The target is a DUF6894 domain-containing protein from Methylobacterium: MALYFFEVADPEFSIRDFDGTECTDGNAALEEALRTLCEVAADQPEKYNGRPLRIDVLDDSQRNVFSCEIQLTTTVHALNRLRSAA

The starting binder is a nanobody, numbered sequentially along its chain: QVQLVESGGGLVQPGGSLRLSCAASGFIFSLFAMNWVRQPPGKGLEWVSGISSNGGITTYADSVEGRFTIIRDNDKKMVYLQMTSLKTEDTAVYYCAREKSLTPPGGLESVAVEGQGTQVTVSS

This is the structural model for those sequences.
């Protein structure tokens, strides 16, 4: 068991984790971070469509051991956009 | 998986006190604001109280302000609701709920009920 800190950011804000979470190891901390990214993006898909959500995982020495990010992308295929003569 | 387990409910007389507990697991507890919501008999859900991720900001519905206190312990992954001066209209099933988003203060609040709740009955 070791203490890990999860710092979250998107282009508009950040959340600092002052308390930390005990995880079995670094892989467990990474799995928690990845699940959090998926859950938050799924709850707000429009917000993270074209905008990233990032989590930095820090150890108890405040060293960044993992960084992970989720970003949705959408391509719109619109045939009727070709009607403009301007 | 988000898991929230509520406990501490019971039968009390008007003017009495209760402390509800919520044990959280399956998510990074320290990143999320937490809420209490309740469902009175035959009615829909009603928001009761909220607490920011670090505990620095607490909010209350008008009907409970001054009587209820929300508390969190991030080390133990616990949320509490200290209820005093209980009234018969406080009778409800009480649920602990996680905020769905990481939006800074002022974002649109949205919560989901995850647990079975704990029954509070205030009756003489």

All structures and binding outcomes here are computed predictions, not laboratory measurements.

## Design 1: Gly26 and Ser30

The binder's Gly26 has no steady contact with the target, while its Ser30 hydrogen-bonds to Asp17 in a target loop. Is a variant with Gly26 to Leu and Ser30 to Arg worth synthesizing for tighter binding?

No, it is predicted to bind worse, so the starting nanobody remains the current lead. Arginine beside an acidic loop sounds attractive, but the modelled complex is too uncertain to show a salt bridge, or which mutation hurts.

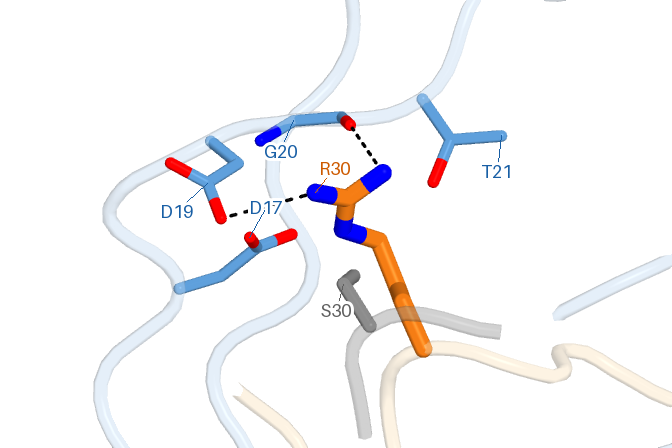
Ser30 to Arg near target Asp17 and Asp19, with the old side chain gray, the new one orange and target residues blue. In every panel, a dashed line is a polar contact in that particular model; the discussion ignores those that don't recur across predictions.

## Design 2: Ile28

The binder's Ile28 rests against target Phe6, on a strand, and Glu32, on a helix. Would Ile28 to Leu tighten or loosen the grip?

Neither, the prediction suggests, and isoleucine stays. Leucine's contacts cannot be placed reliably, though a neutral result is plausible for two hydrophobic side chains of equal size.

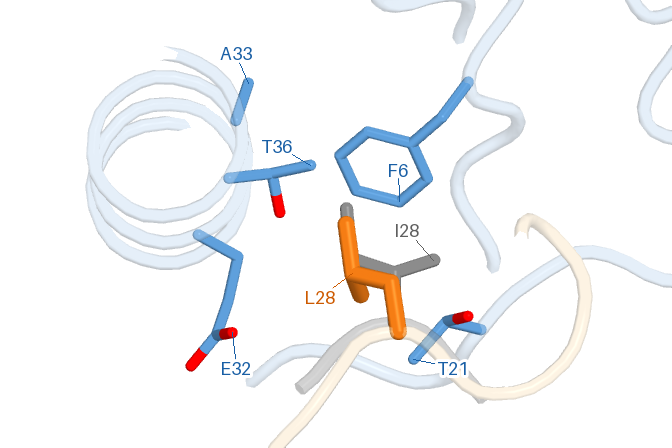
Ile28 to Leu among target Phe6, Thr21 and Glu32.

## Design 3: Ile28 and Lys100

The binder's Ile28 touches target Phe6 and Glu32, and its Lys100 lies against the target's helical Asp43. Should we expect Ile28 to Phe with Lys100 to His to boost binding?

No, expect a decline, and neither is kept. Both mutations put rings in place of open chains, which may fit poorly, but there is no dependable structure to confirm that.

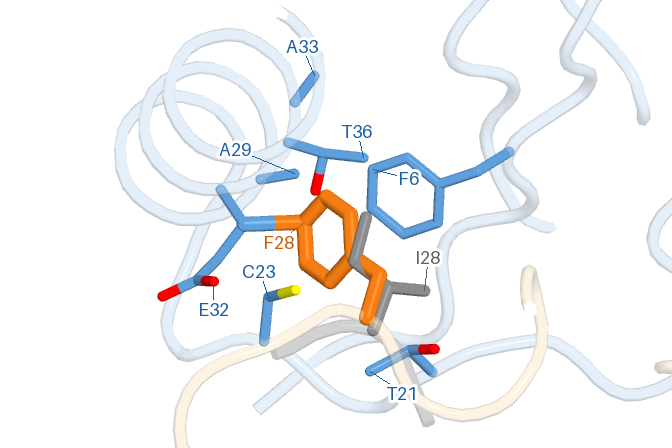
Ile28 to Phe near target Phe6, Thr21, Glu32 and Thr36.

## Design 4: Phe27 and Leu31

The binder's Phe27 only grazes target Glu32, while its Leu31 sits on Val8 in a target strand. Is it worth making Phe27 to Tyr with Leu31 to Arg?

No, predicted binding is weaker, and the current lead stands. The new contacts are uncertain. Bringing a charge onto a hydrophobic strand surface could be costly, although the tyrosine may contribute too.

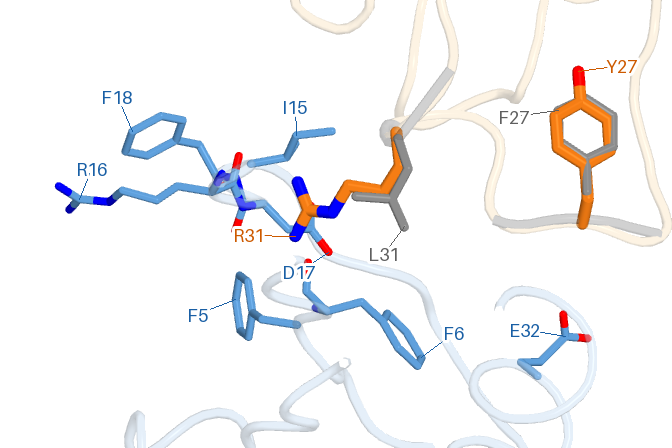
Leu31 to Arg and Phe27 to Tyr, overlaid on the earlier pose near target Phe6, Asp17 and Glu32.

## Design 5: Phe32

The binder's Phe32 leans on Thr36 and Val40 along a target helix. Would Phe32 to Tyr strengthen or weaken the hold?

Likely neither: computed binding is about the same, so phenylalanine stays. Tyrosine preserves the aromatic ring, which may be what matters here, though its placement is unresolved.

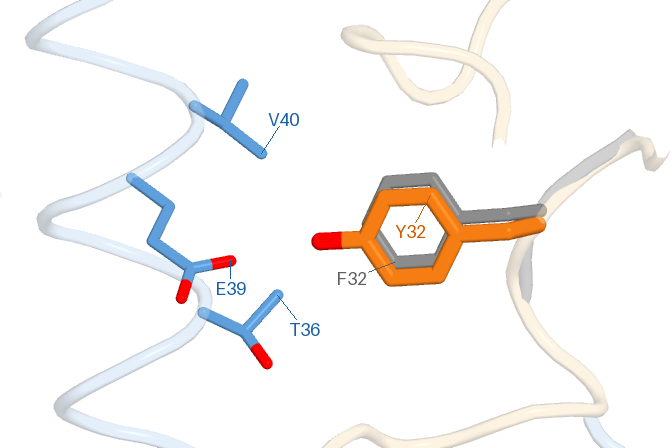
Phe32 to Tyr beside target Thr36, Glu39 and Val40.

## Design 6: Phe27 and Leu31

The binder's Phe27 brushes target Glu32, and its Leu31 meets target Val8. Should Phe27 to Asn with Leu31 to Phe improve binding?

No, a decline is predicted, and both are dropped. The binder finds no convincing position on the target. Phenylalanine may be too bulky for position 31, but that cannot be separated from losing the ring at 27.

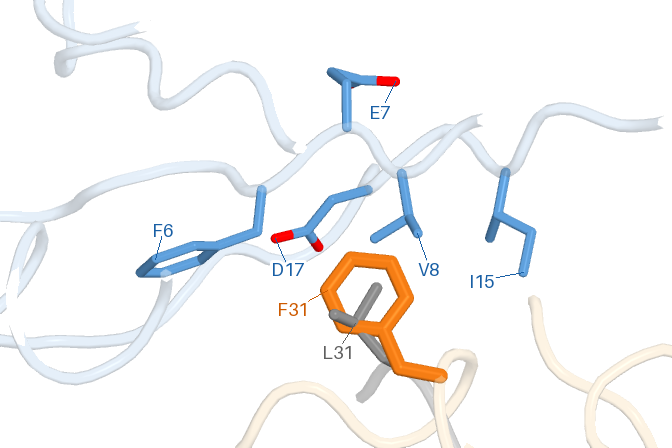
Leu31 to Phe near target Phe6, Val8, Ile15 and Asp17.

## Design 7: Ser30 and Ser101

The binder's Ser30 hydrogen-bonds to target Asp17, and its Ser101 touches Gln44 in another target loop. Does Ser30 to Arg with Ser101 to Gln merit synthesis?

No, it is expected to bind worse, so both serines stay. Longer side chains may crowd places where serine fits, though the geometry is too doubtful to tell.

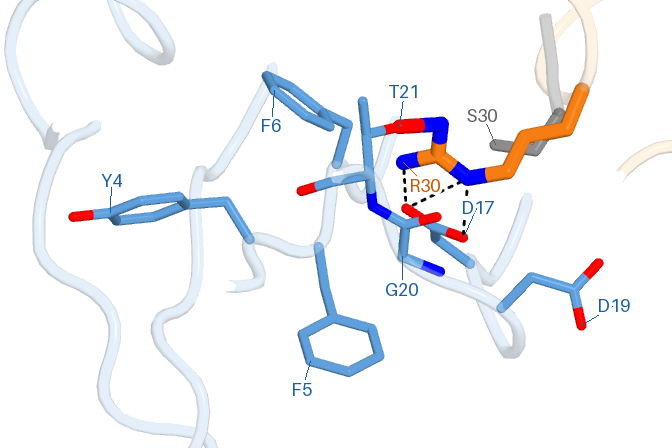
Ser30 to Arg near target Phe6, Asp17 and Asp19.

## Design 8: Phe32 and Leu102

The binder's Phe32 covers target Thr36 and Val40, while its Leu102 nestles against target Phe13, Ile15 and Val40. Would Phe32 to Leu with Leu102 to Ile tighten or loosen the grip?

Loosen it, according to the prediction, and the current lead is unchanged. No trustworthy pose emerges. Since both replacements remain hydrophobic, the loss suggests that shape matters at one or both positions.

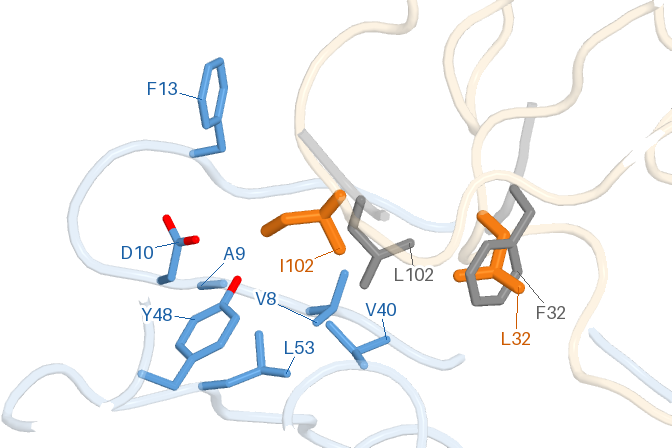
Leu102 to Ile and Phe32 to Leu with target Val8, Phe13, Val40 and Leu53.

## Design 9: Lys100 and Ala112

The binder's Lys100 lies against target Asp43 without forming a steady salt bridge, and its Ala112 makes no lasting contact. Should we expect a boost from Lys100 to Leu with Ala112 to Trp?

Yes, a large boost is predicted, and this design becomes the current lead. Leu100 still rests on target Asp43, which now hydrogen-bonds to the binder's Trp112 and Ser110. The binder's Ser30 also settles against target Asp17, and its Leu102 reaches target Ala9.

Position 100 evidently does not need a positive charge. Leucine may supply the packing while nearby hydrogen-bond donors satisfy the aspartate, but the mutations arrive together, so neither can claim the gain alone.

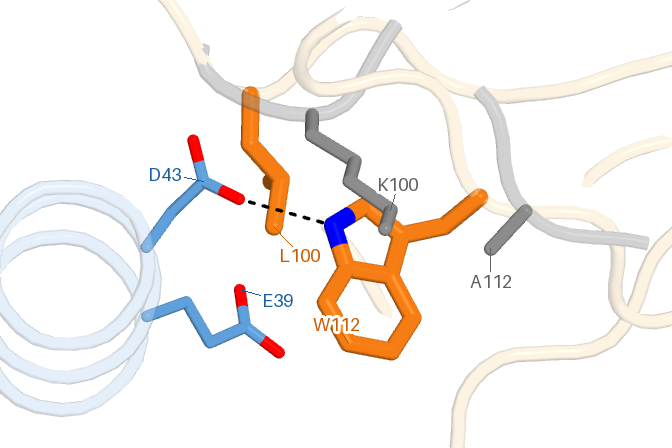
Lys100 to Leu and Ala112 to Trp beside target Glu39 and Asp43.

## Design 10: Phe27

In the current lead, Phe27 still only skims target Glu32. Is Phe27 to Trp worth making for tighter binding?

No, modelled binding is worse, and phenylalanine stays. Tryptophan makes the same marginal contact with target Glu32, so the contacts do not explain the decline.

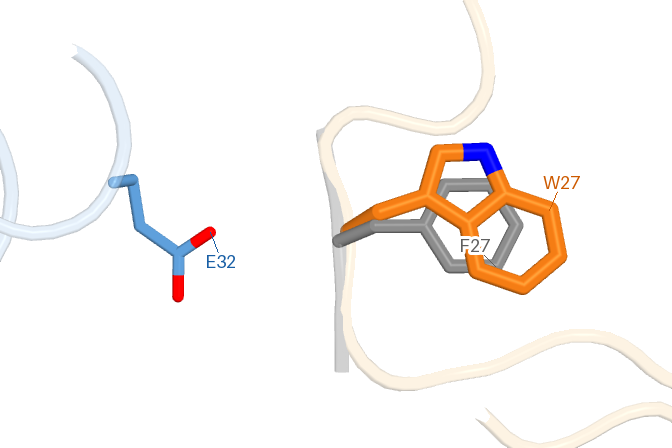
Phe27 to Trp next to target Glu32.

## Design 11: Ile28 and Ser30

The binder's Ile28 meets target Phe6 and Glu32, while its Ser30 both touches and hydrogen-bonds to target Asp17. Would Ile28 to His with Ser30 to Lys firm up or relax the hold?

The predicted hold is far weaker, with no reliable pose, and neither is kept. A polar ring may suit target Phe6 less well than isoleucine does, and lysine may be too long to reproduce serine's hydrogen bond.

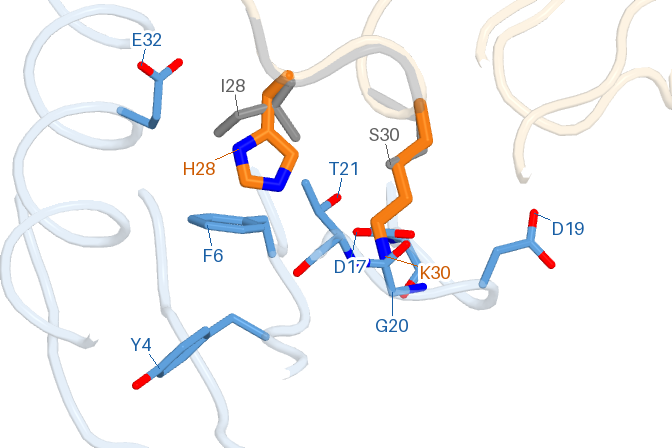
Ile28 to His and Ser30 to Lys, overlaid on the earlier pose near target Phe6, Asp17 and Glu32.

## Design 12: Ile28 and Leu31

The binder's Ile28 contacts target Phe6 and Glu32, and in the current lead Leu31 lies against target Phe6 and Asp17. Should Ile28 to Lys with Leu31 to Met raise affinity?

No, expect a steep decline, so the current lead stays. The new arrangement is unclear. Lysine could in principle pair with target Glu32, but a charge and two flexible chains may disrupt the packing around target Phe6.

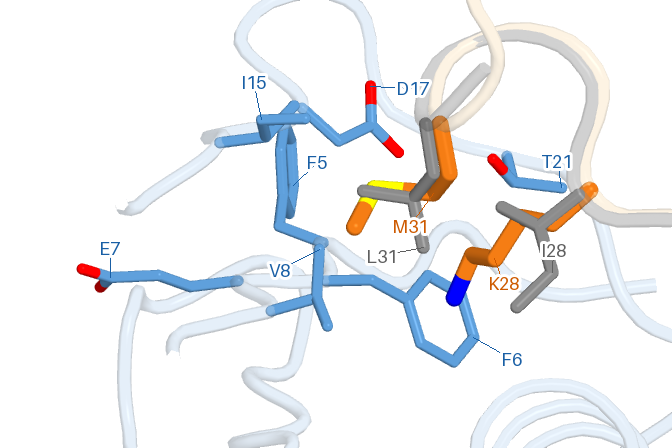
Leu31 to Met and Ile28 to Lys, overlaid on the earlier pose near target Phe6, Val8 and Asp17.

## Design 13: Leu31 and Leu102

The binder's Leu31 touches target Phe6 and Asp17, and its Leu102 spans the target's strand residues Val8, Ala9, Phe13 and Ile15. Is Leu31 to Lys with Leu102 to Gly worth synthesizing?

No, it is predicted to bind far worse and is set aside. Its contacts are unresolved, but glycine removes a side chain and lysine adds a charge, so both plausibly cost hydrophobic contact with the strands.

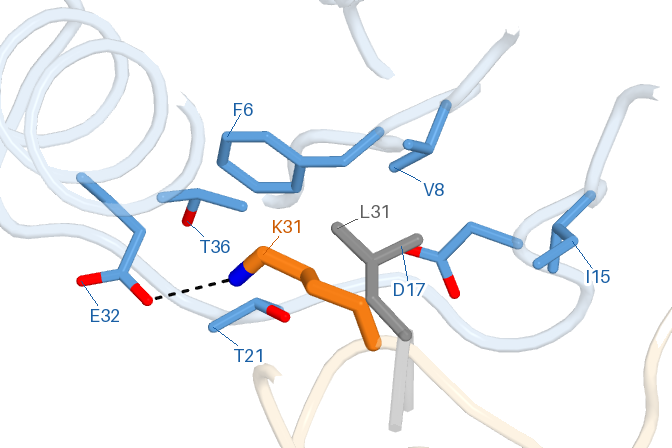
Leu31 to Lys among target Phe6, Val8, Ile15 and Asp17.

## Design 14: Leu31

The binder's Leu31 sits against target Phe6 and Asp17. Would Leu31 to Ile tighten or loosen the grip?

Tighten it, the prediction says, and Ile31 joins the current lead. It keeps both partners and adds target Val8. The binder's Ser30 loses its packing against target Asp17 but retains the hydrogen bond. Isoleucine branches closer to the backbone than leucine, which probably fits this hydrophobic strand surface better.

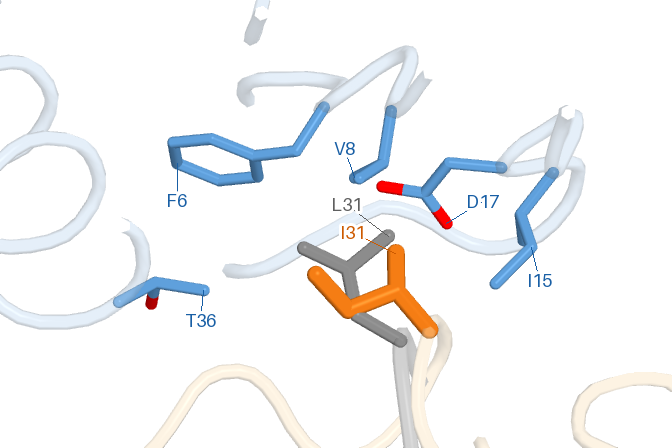
Leu31 to Ile with target Phe6, Val8 and Asp17.

## Design 15: Phe32 and Ser101

The binder's Phe32 rests on target Thr36 and Val40, while its Ser101 now only brushes target Asp43, Gln44 and Lys47. Can we expect a gain from Phe32 to Leu with Ser101 to Thr?

No, computed binding falls sharply, and both are discarded. Thr101 settles against target Gln44, but Leu32 has no steady contact. Losing the ring's reach to the helix is the likelier cause, consistent with tyrosine being tolerated, though the leucine is not tested alone.

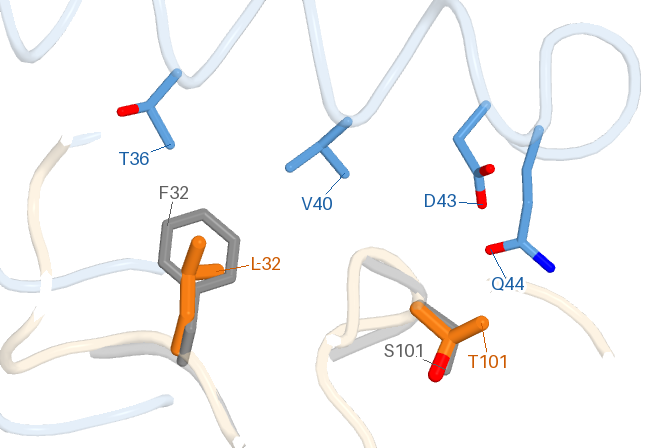
Ser101 to Thr and Phe32 to Leu near target Thr36, Val40 and Gln44.

## Design 16: Ser30 and Ser110

The binder's Ser30 and Ser110 hydrogen-bond to target Asp17 and Asp43, respectively. Is Ser30 to Arg with Ser110 to Asn a variant worth making?

No, predicted binding is far weaker, and the serines remain. The binder cannot be placed with confidence. Larger side chains may upset the spacing that these hydrogen bonds need, at either site or both.

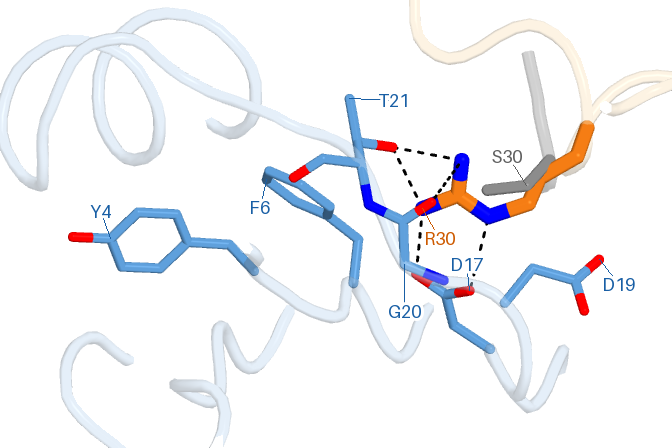
Ser30 to Arg beside target Asp17, Asp19 and Thr21.

## Design 17: Ile28 and Gly56

The binder's Ile28 lies against target Phe6 and Glu32, and its Gly56 has no steady partner. Would Ile28 to Leu with Gly56 to Asp strengthen or weaken the hold?

It is predicted to strengthen it, and both mutations enter the current lead. Leu28 keeps the old contacts and adds target Thr21, while the binder's Leu102 gains target Leu53. Asp56 makes no lasting contact.

The extra packing makes leucine a tempting explanation. However, that mutation alone is neutral in the starting nanobody, so the gain may depend on the intervening mutations or on Asp56.

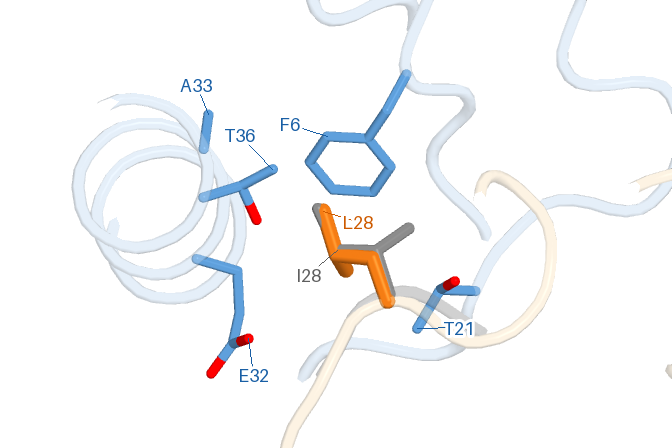
Ile28 to Leu among target Phe6, Thr21 and Glu32.

## Design 18: Phe27 and Glu109

The binder's Phe27 and Glu109 make only glancing contact, with target Glu32 and Gln44 respectively. Should Phe27 to Glu with Glu109 to Leu boost binding?

No, expect a large decline, and neither is carried forward. Glu27 presses against target Glu32, Leu109 has no steady partner, and the binder shifts. Its Leu100 leaves target Asp43 for Phe13 and Ile15, its Leu102 loses target Val8, and its Leu28 picks up target Thr36. Repulsion between the glutamates may drive the shift, though Leu109 could share the blame.

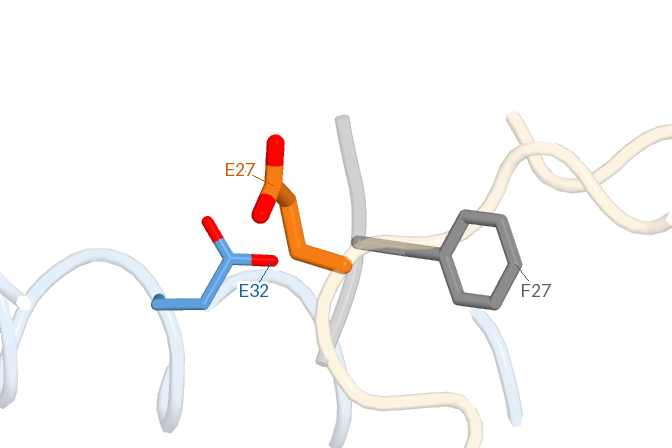
Phe27 to Glu next to target Glu32.

## Design 19: Ile31

The binder's Ile31 contacts target Phe6, Val8 and Asp17. Is the reversal, Ile31 to Leu, worth synthesizing?

No, it is predicted to bind worse, so isoleucine stays. Leucine touches the same residues, but the binder's Asn54 loses target Phe18 and its Leu102 loses target Leu53. The branching at position 31 may therefore affect how the rest of the binder sits.

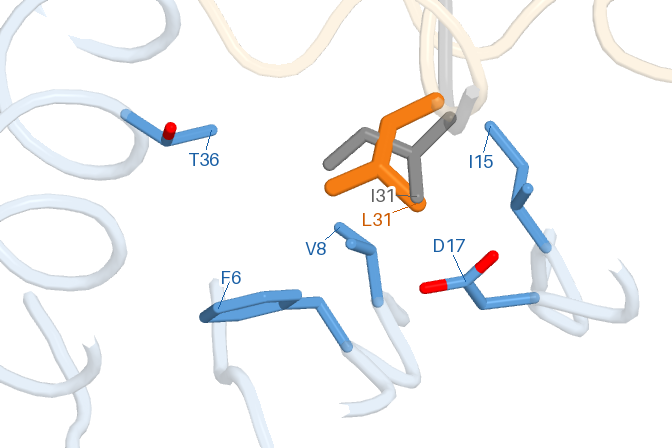
Ile31 to Leu with target Phe6, Val8 and Asp17.

## What this target wants

The best design overall is design 17, predicted to bind far better than the start and with a confidently modelled interface. It carries Ile28 to Leu, Leu31 to Ile, Gly56 to Asp, Lys100 to Leu and Ala112 to Trp.

Its sequence is: QVQLVESGGGLVQPGGSLRLSCAASGFLFSIFAMNWVRQPPGKGLEWVSGISSNGDITTYADSVEGRFTIIRDNDKKMVYLQMTSLKTEDTAVYYCARELSLTPPGGLESVWVEGQGTQVTVSS

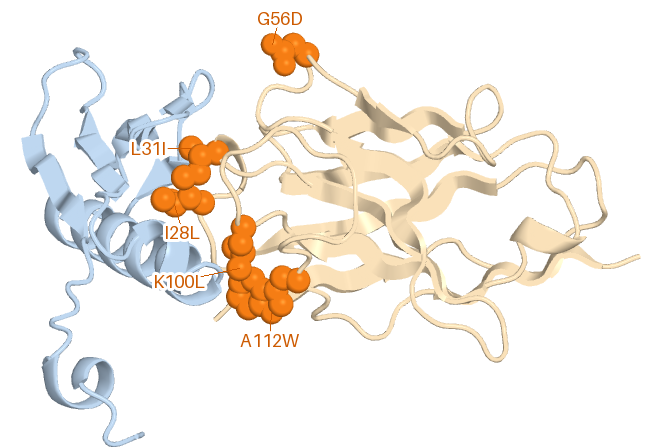
The whole final complex, with the target pale blue, the binder pale orange and side chains that differ from the start as orange spheres.

The predictions favor closely fitted aliphatic side chains against the target's strands. The binder's Leu28 and Ile31 share target Phe6, and its Leu102 covers target Val8, Ala9, Asp10, Phe13 and Leu53, with the binder's Thr103 and Pro104 also resting on that Phe13. Isoleucine over leucine at 31 is the best-supported preference, because it is tested alone in both directions.

Along the target's helical surface, the favored binder has an aromatic ring at 32 against Thr36 and Val40, and its Arg98 forms a salt bridge with target Glu39. Its Leu100 lies against target Asp43, to which its Ser110 hydrogen-bonds. Leu100 and Trp112 together bring the largest predicted gain, although the tryptophan's hydrogen bond is not a steady feature of the final interface. At the target's acidic loop, the binder keeps small polar residues: Ser30 bonds to target Asp17, Asn74 bonds to target Asp19, and Asn54 touches target Phe18.

The predictions disfavor long positive side chains at 30, charges or rings at 28 and 31, losing the ring at 32, and replacing Leu102 or even the lightly engaged Phe27. Most of these warnings come from paired mutations, so they are less certain for any single position. Although this surface is rich in acidic residues, every design that adds lysine or arginine is predicted to bind worse, and the gains come with closer packing and hydrogen bonds.